Researcher: The target is restriction endonuclease subunit S from Staphylococcus aureus, possibly just one domain of it.

Target sequence: MEDIASQVYGGGTPNTKIKEFWNGDIPWIQSSDVKVNDLILQQCNKFISKNSIELSSAKLIPANSIAIVTRVGVGKLCLVEFDYATSQDFLSLSSLKYDKLYSLSSLLYTMKKISANLQGTSIKGITKKELLDSIIKIPHNLEEQQKIGELFYKIDKYISFNKCKIEMLKSLKQGLLQKMFI

Starting nanobody, numbered sequentially along the chain: DVQLVESGGGLVQAGGSLRLSCAASGFDFRFVVMYWGRQAPGKGREWVSGIRVDNGKAAYASSVKGRFTISRDNAKNTLYLQMNNLKPEDTALYYCVKDPYDPDDDDFYTDEYDYWGQGTQVTVSS

The two are predicted to dock like this:
């Protein structure tokens, strides 16, 4: 994990009782903002001020970082294409050494394995050190990284789309059955 | 126990100056964020200024920037607020706050208690 990024950021939640901290332009993401189906973050519900960065554990994290949930929904991650901050439930991998889509796909695979190992335990998170010590295989060639990253991103998006389509069709079928067979 | 005791308030004419003090005890003063807040009659609490105690980095509400200066003396475990060019709208109960956050600790949650002093009254006459 450490080999994939040259900078790592934690997060924090500015004092919620100070309204001035929550009236700014810096997107602040929390675990609920990260969707399983959308691996590139689209929207953020809360924004914080520059003063909050200076006077809290919140950190300004540069664009093109991967935010990873380490508590409360472990296994969720997203690529963030703008400058942002996070809650304390995140670890952000910044200044990625490899292709960002490849890094996203590789981390998604690694996080699925970690998340599976936590199921059936009382453990609700992973420490920063445990996450950073995880082993990630990196190909030598940048063009190969880009092609692999793009392929898996497209496959994951297609799988997610088809799962959503199946659920919508099941709901439609159930509704029609209820109307036809009173 | 965490204790915060404010002093230095009083009556002052508009344009005057006061220096508030907050004596802190019961915790390691060097590794916290400290705030000054105020509450005017009939109004909610307002954040005024904050400081990282270990390095002196400070921030100010826009209403006081350029007139107030926050500082600390780590040897005395004391927080200060120098208030210059005071205005009638600065009239309030001023209190210091220990933030429950270590600003360098990623593992803290925001729902722990802030520790508050009882406050010192500042009254600015026109």
């Amino acid at each position: 994990m450490e080999d994939i990024a040259s900078q790592v950021y934690g997060g924090g939640t500015p004092n919620t009782k100070i309204k001035e901290f929550w009236n700014g332009d810096i997107p602040w993401i929390q675990s609920s903002d990260v969707k399983v189906n959308d691996l590139i973050l689209q929207q953020c519900n809360k924004f914080i001020s520059k003063n909050s960065i200076e006077l809290s554990s919140a950190k300004l994290i540069p664009a093109n970082s991967i935010a990873i949930v380490t508590r409360v929904g472990v296994g969720k991650l997203c690529l963030v294409e703008f400058d942002y901050a996070t809650s304390q439930d995140f670890l952000s991998l910044s200044s990625l050494k490899y292709d960002k889509l490849y890094s996203l796909s590789s981390l998604l695979y690694t996080m699925k394995k970690i998340s599976a190992n936590l199921q059936g335990t009382s453990i609700k998170g992973i420490t920063k050190k445990e996450l950073l010590d995880s082993i990630i295989k990196i190909p030598h060639n940048l063009e190969e990284q880009q092609k692999i990253g793009e392929l898996f991103y497209k496959i994951d998006k297609y799988i997610s789309f088809n799962k959503c389509k199946i659920e919508m069709l099941k709901s439609l079928k159930q509704g029609l059955l209820q109307k036809m067979f009173i | 126990d965490v204790q915060l005791v404010e002093s230095g308030g009083g009556l002052v004419q508009a344009g005057g100056s006061l220096r508030l003090s907050c004596a802190a005890s019961g915790f390691d003063f060097r590794f916290v964020v400290m705030y000054w807040g105020r509450q005017a009659p009939g109004k909610g609490r307002e954040w005024v200024s904050g400081i990282r105690v270990d390095n002196g980095k400070a921030a100010y509400a826009s209403s006081v920037k350029g007139r107030f200066t926050i500082s600390r003396d780590n040897a005395k475990n004391t927080l200060y607020l120098q208030m210059n060019n005071l205005k009638p709208e600065d009239t309030a109960l001023y209190y210091c706050v220990k933030d429950p956050y270590d600003p360098d600790d990623d593992d803290f949650y925001t729902d722990e208690y802030d520790y508050w002093g009882q406050g010192t009254q500042v009254t600015v006459s026109s």

Modeller: Every structure and binding outcome here is a computed prediction, not a measurement.

Researcher: Does G50→P/D107→E/D114→V make the nanobody a weaker binder?

Modeller: Yes, it is predicted to be weaker. In the starting binder, CDR2's G50 grazes target L55, while in CDR3, D107 forms a salt bridge with target R71 and D114 hydrogen-bonds to target N15. Valine's side chain cannot make that hydrogen bond, and proline constrains the backbone. The variant has no reliable pose, so these are only possible causes.

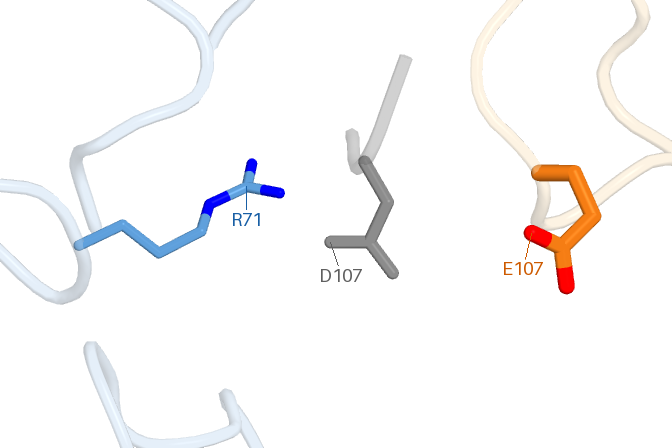
Binder D107→E near target R71, overlaid on the starting pose, with the old side chain gray, the new one orange and target residues blue. Only one of the repeated predictions is pictured each time, with dashes for its possible hydrogen bonds; a bond that most other predictions lack is treated as absent in the text.

Researcher: Would you expect V33→Y/A59→W/D114→Y to destabilise the complex?

Modeller: Yes, it is likely destabilised. Binder V33, in CDR1, rests against target L55, and binder A59, in CDR2, against target N51 and L55. Large rings may crowd these spots, and the aspartate that bonds to target N15 is gone too. With no dependable pose, I cannot separate the effects.

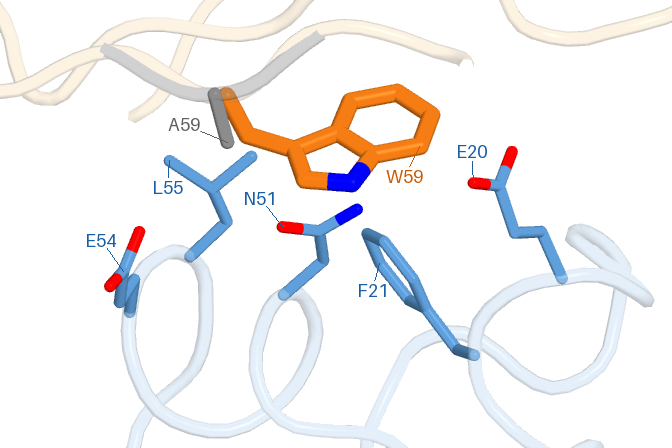
Binder A59→W near target F21, N51 and L55, overlaid on the starting pose.

Researcher: What does G50→F/D99→N/Y101→R/D114→A do to target engagement?

Modeller: It probably weakens it, and the binding mode becomes uncertain. Binder D99 and Y101, in CDR3, only brush the target loop around N15. Alanine at 114 gives up a hydrogen bond to that loop, and phenylalanine at 50 adds bulk where there was no side chain, but neither is tested alone.

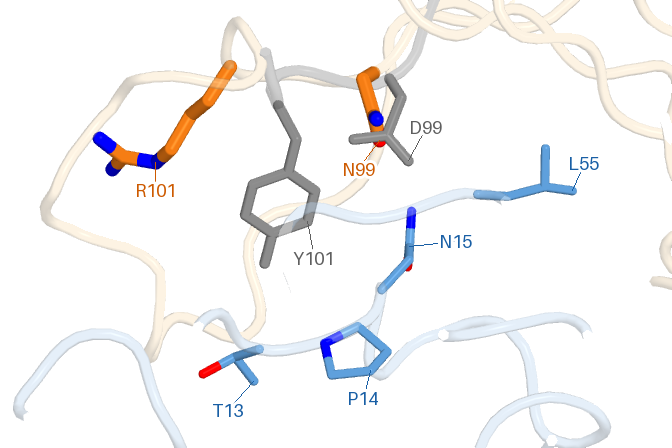
Binder Y101→R/D99→N near target T13, P14 and N15, overlaid on the starting pose.

Researcher: True or false: Y35→S makes it a weaker binder.

Modeller: True, in the prediction. Binder Y35, in CDR1, lies against target I18, and with serine no convincing pose emerges. This edit comes alone, so the tyrosine matters, presumably because serine is too small to cover that hydrophobic side chain.

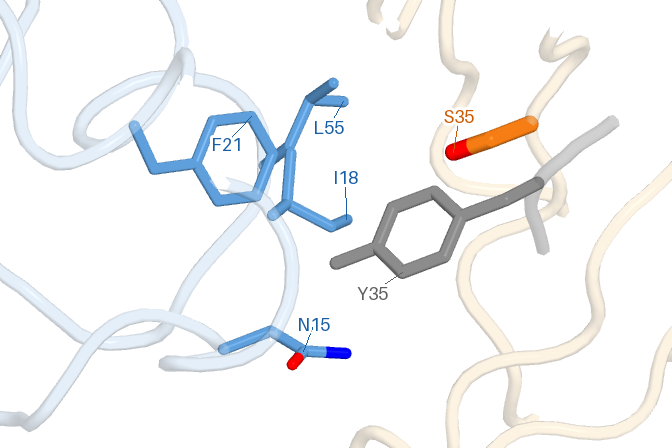
Binder Y35→S near target I18, F21 and L55.

Researcher: Is R52→Q/P103→Y/D107→R weaker than the starting design?

Modeller: Yes, the model has it weaker, with no settled pose. Binder R52, in CDR2, skims target E54, L55 and S56, and binder P103, in CDR3, skims target S57. Arginine at 107 replaces the salt-bridge partner of target R71 with a like charge, which could repel it, though the other edits may contribute.

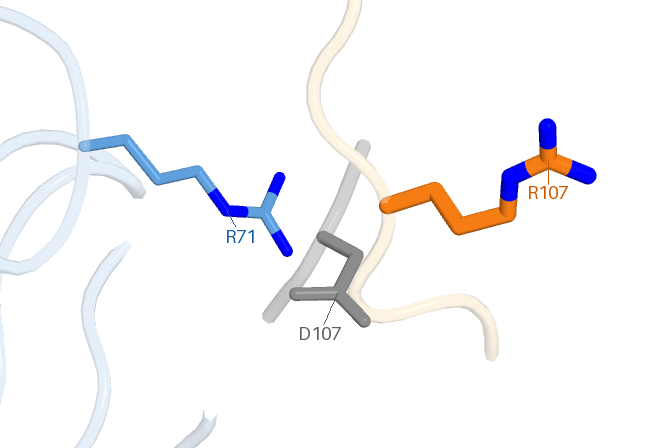
Binder D107→R near target R71.

Researcher: Would Y101→R/D107→E/F108→Y destabilise the complex?

Modeller: No, it is likely stabilised, and this becomes the working design. Binder R101 hydrogen-bonds to the backbone of target T13, which tyrosine only brushed. Binder Y108 leans on target Q88, whereas F108 had no steady contact. Meanwhile, binder Y109 leaves Q88, and E107 keeps only a faint contact with target R71. The original salt bridge is therefore dispensable here, though no single edit can take the credit.

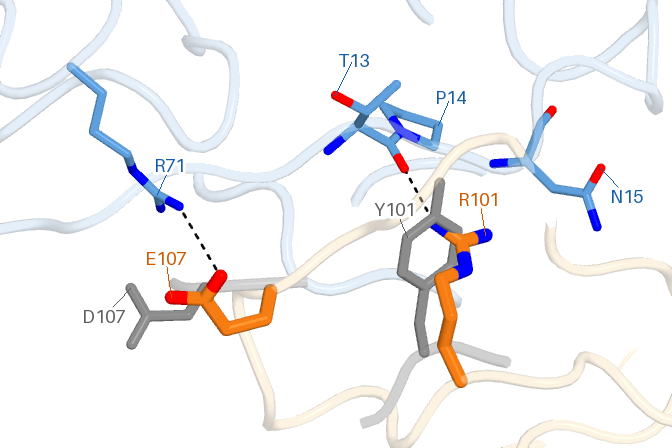
Binder D107→E/Y101→R with target R71, T13, P14 and N15.

Researcher: Predict the consequence of R52→D/A59→M/D105→S/D106→P for engagement.

Modeller: Probably much weaker engagement, with no trustworthy pose. In the working design, binder R52 hydrogen-bonds to the backbone of target E54 and S56. Aspartate cannot donate those bonds and brings negative charge near E54. Methionine may also crowd position 59, and proline may distort CDR3, where D105 and D106 lightly touch target S57.

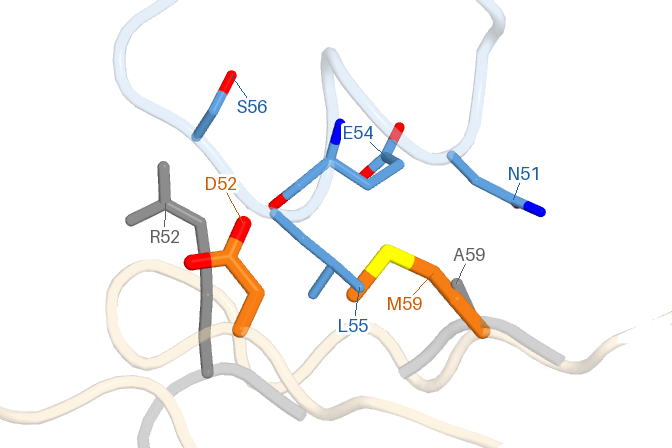
Binder A59→M/R52→D near target N51, E54, L55 and S56, overlaid on the earlier pose.

Researcher: True or false: G50→E/R101→L/D114→L weakens binding.

Modeller: True, predicted binding falls sharply. Leucine side chains cannot replace the hydrogen bonds from binder R101 to target T13 or from binder D114 to target N15. Glutamate also puts a charge near hydrophobic target L55. Any of these might explain why no clear pose remains.

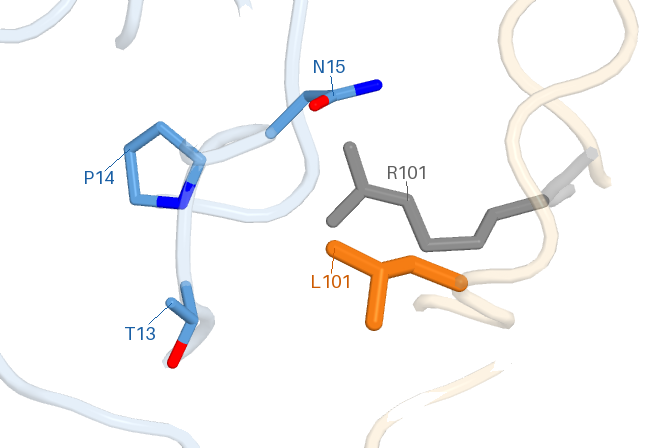
Binder R101→L near target T13, P14 and N15.

Researcher: Does D114→N give a weaker binder?

Modeller: No, a stronger one in the prediction, and it becomes the working design. Binder N114 hydrogen-bonds to target N15 just as aspartate did, so the contacts don't explain the gain. A neutral amide can both donate and accept hydrogen bonds, and may be easier to bury than a charge.

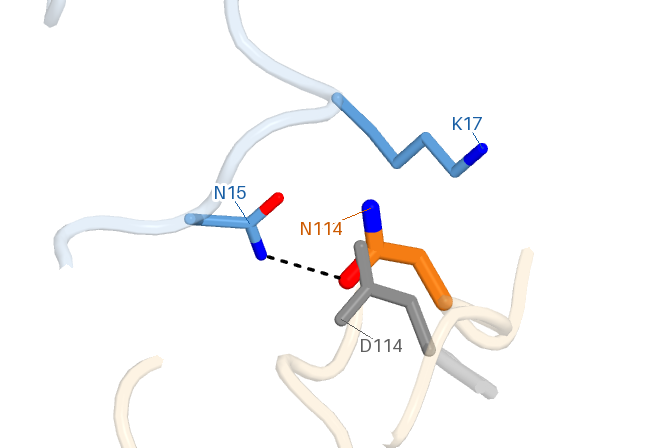
Binder D114→N near target N15 and K17.

Researcher: Do you expect R52→A/P100→V/D105→G/E107→D to destabilise the complex?

Modeller: Yes, severely, and the pose becomes unreliable. Alanine removes binder R52's bonds to the target backbone. Binder P100, D105 and E107 only graze target N15, S57 and R71 respectively, but losing a proline and adding a glycine could loosen CDR3.

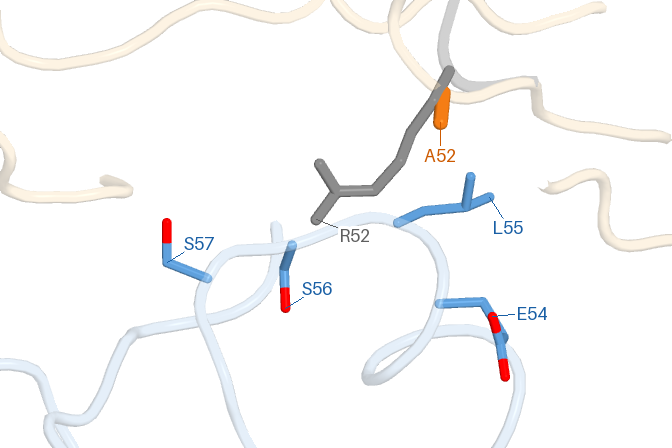
Binder R52→A near target E54, L55, S56 and S57.

Researcher: How does Y35→L/I51→R/R52→S/N114→A affect engagement?

Modeller: It is expected to be far weaker, with no credible pose. Binder Y35 now covers target I18 and F21, and leucine offers less surface. The side chains at 52 and 114 that bond to the target are shortened, while binder I51, at the edge of target L55, becomes charged. The loss could come from any of them.

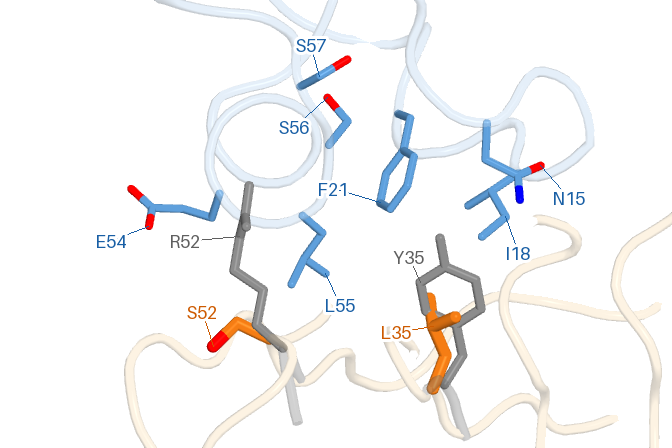
Binder R52→S/Y35→L near target I18, F21, E54 and S56, overlaid on the earlier pose.

Researcher: True or false: I51→H/R101→Y/P103→D/E112→Q makes it weaker.

Modeller: True, far weaker as modelled, with no firm pose. Tyrosine returns to 101, where arginine bonds to target T13. Binder P103 has a backbone hydrogen bond with target S57, and its ring may hold the loop in shape for it. Binder I51 and E112 only skirt target L55 and K17, though their edits could matter too.

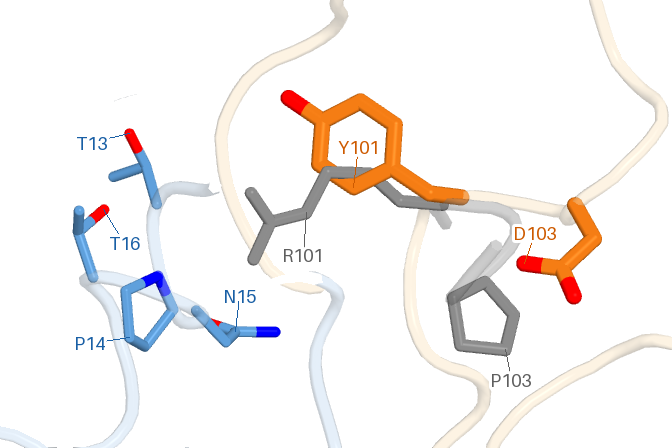
Binder R101→Y/P103→D near target T13 through T16, overlaid on the earlier pose.

Researcher: Does F31→K/V33→I/A58→T/T110→E weaken the binder?

Modeller: No, it is predicted to bind more strongly, and it becomes the working design. Binder T110 had no steady contact, but E110 forms a salt bridge and a backbone hydrogen bond with target K17. Binder I33 touches target L55 less than valine did, T58 grazes target E54, and position 31 still makes no lasting contact.

Elsewhere, binder D106 gains a backbone bond with target T13 and rests on Q88. Binder R52 settles against target L55 but loses its bond to E54, which binder K57 also leaves. The new charge pair is a plausible contributor, but it is not isolated.

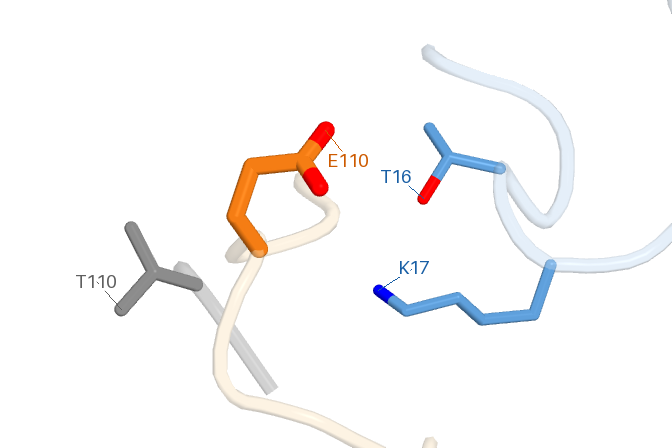
Binder T110→E near target T16 and K17, with the earlier binder overlaid on the variant's pose.

Researcher: Would Y35→W destabilise the complex?

Modeller: Yes, it likely does. Binder Y35 now spans target I18, F21 and L55, whereas tryptophan keeps only I18. Binder D106 and Y108 also lose their hydrogen bonds to target T13 and N15, and binder E107 leaves target Q88. Since both serine and tryptophan fare worse, the spot appears to suit tyrosine's size and shape.

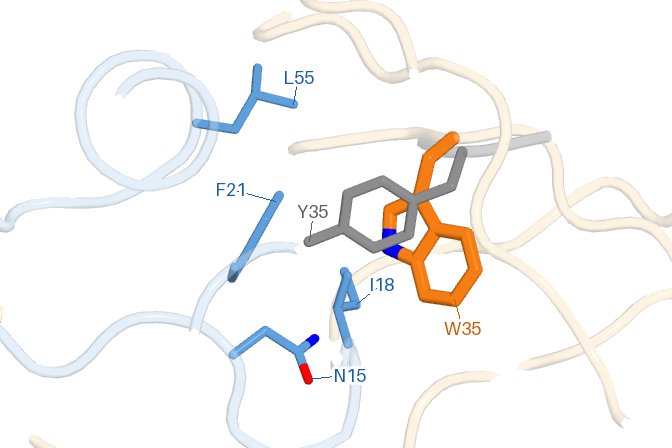
Binder Y35→W near target N15, I18, F21 and L55.

Researcher: What do you predict for engagement with I33→F/D99→N/D106→H?

Modeller: Probably far weaker engagement, in a shifted pose. Binder F33 gains packing against target L55 and S56, but N99 loses aspartate's hydrogen bond to target N15. Binder H106 trades the contacts with target T13 and Q88 for a backbone bond to R71.

Binder Y35 gains a bond to target L55's backbone and binder K57 a salt bridge with target E54, while binder W47 and A59 leave target N51 and R52 leaves L55. The new contacts apparently do not repay the displacement.

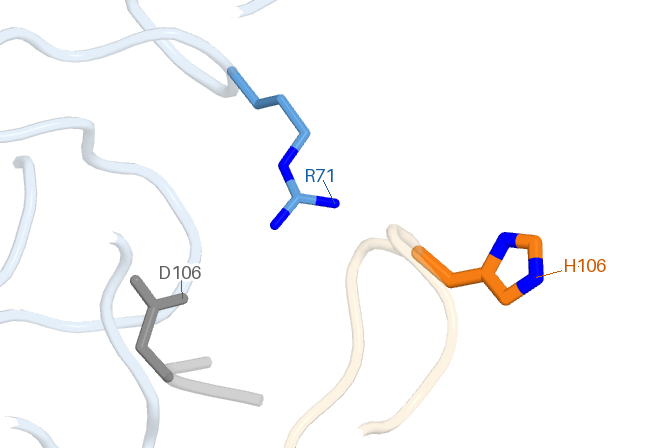
Binder D106→H near target R71, with the earlier binder overlaid on the variant's pose.

Researcher: Which design is best overall?

Modeller: The one carrying F31→K/V33→I/A58→T/Y101→R/D107→E/F108→Y/T110→E/D114→N. Its predicted binding is far better than the starting design's, and the modelled interface is moderately confident.

Final sequence: DVQLVESGGGLVQAGGSLRLSCAASGFDFRKVIMYWGRQAPGKGREWVSGIRVDNGKTAYASSVKGRFTISRDNAKNTLYLQMNNLKPEDTALYYCVKDPRDPDDDEYYEDEYNYWGQGTQVTVSS

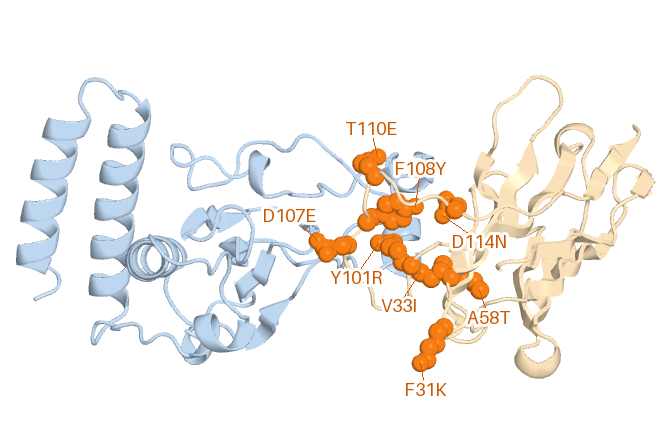
The whole final complex, with the target pale blue, the binder pale orange and side chains that differ from the start as orange spheres.

Researcher: What does this target want from a binder?

Modeller: The predictions favor close-fitting cover of the largely hydrophobic patch at target I18, F21 and L55. Binder Y35 and framework W47 supply the rings, with small A59 and the long side chain of R52 against L55.

They also favor polar partners from CDR3 along the target loop from T13 to K17: R101 and the backbone of D106 for T13, then D99, Y108 and neutral N114 for N15, and acidic E110 for K17. Binder D106 and E107 rest on target Q88, and a salt bridge to target R71 appears optional.

Avoid serine or tryptophan at binder position 35. Variants that replace G50 or R52, enlarge A59, put a ring at 33 or remove the small polar side chain at 114 also fare worse, though always alongside other edits. Only the preferences for tyrosine at 35 and for asparagine over aspartate at 114 rest on edits made alone.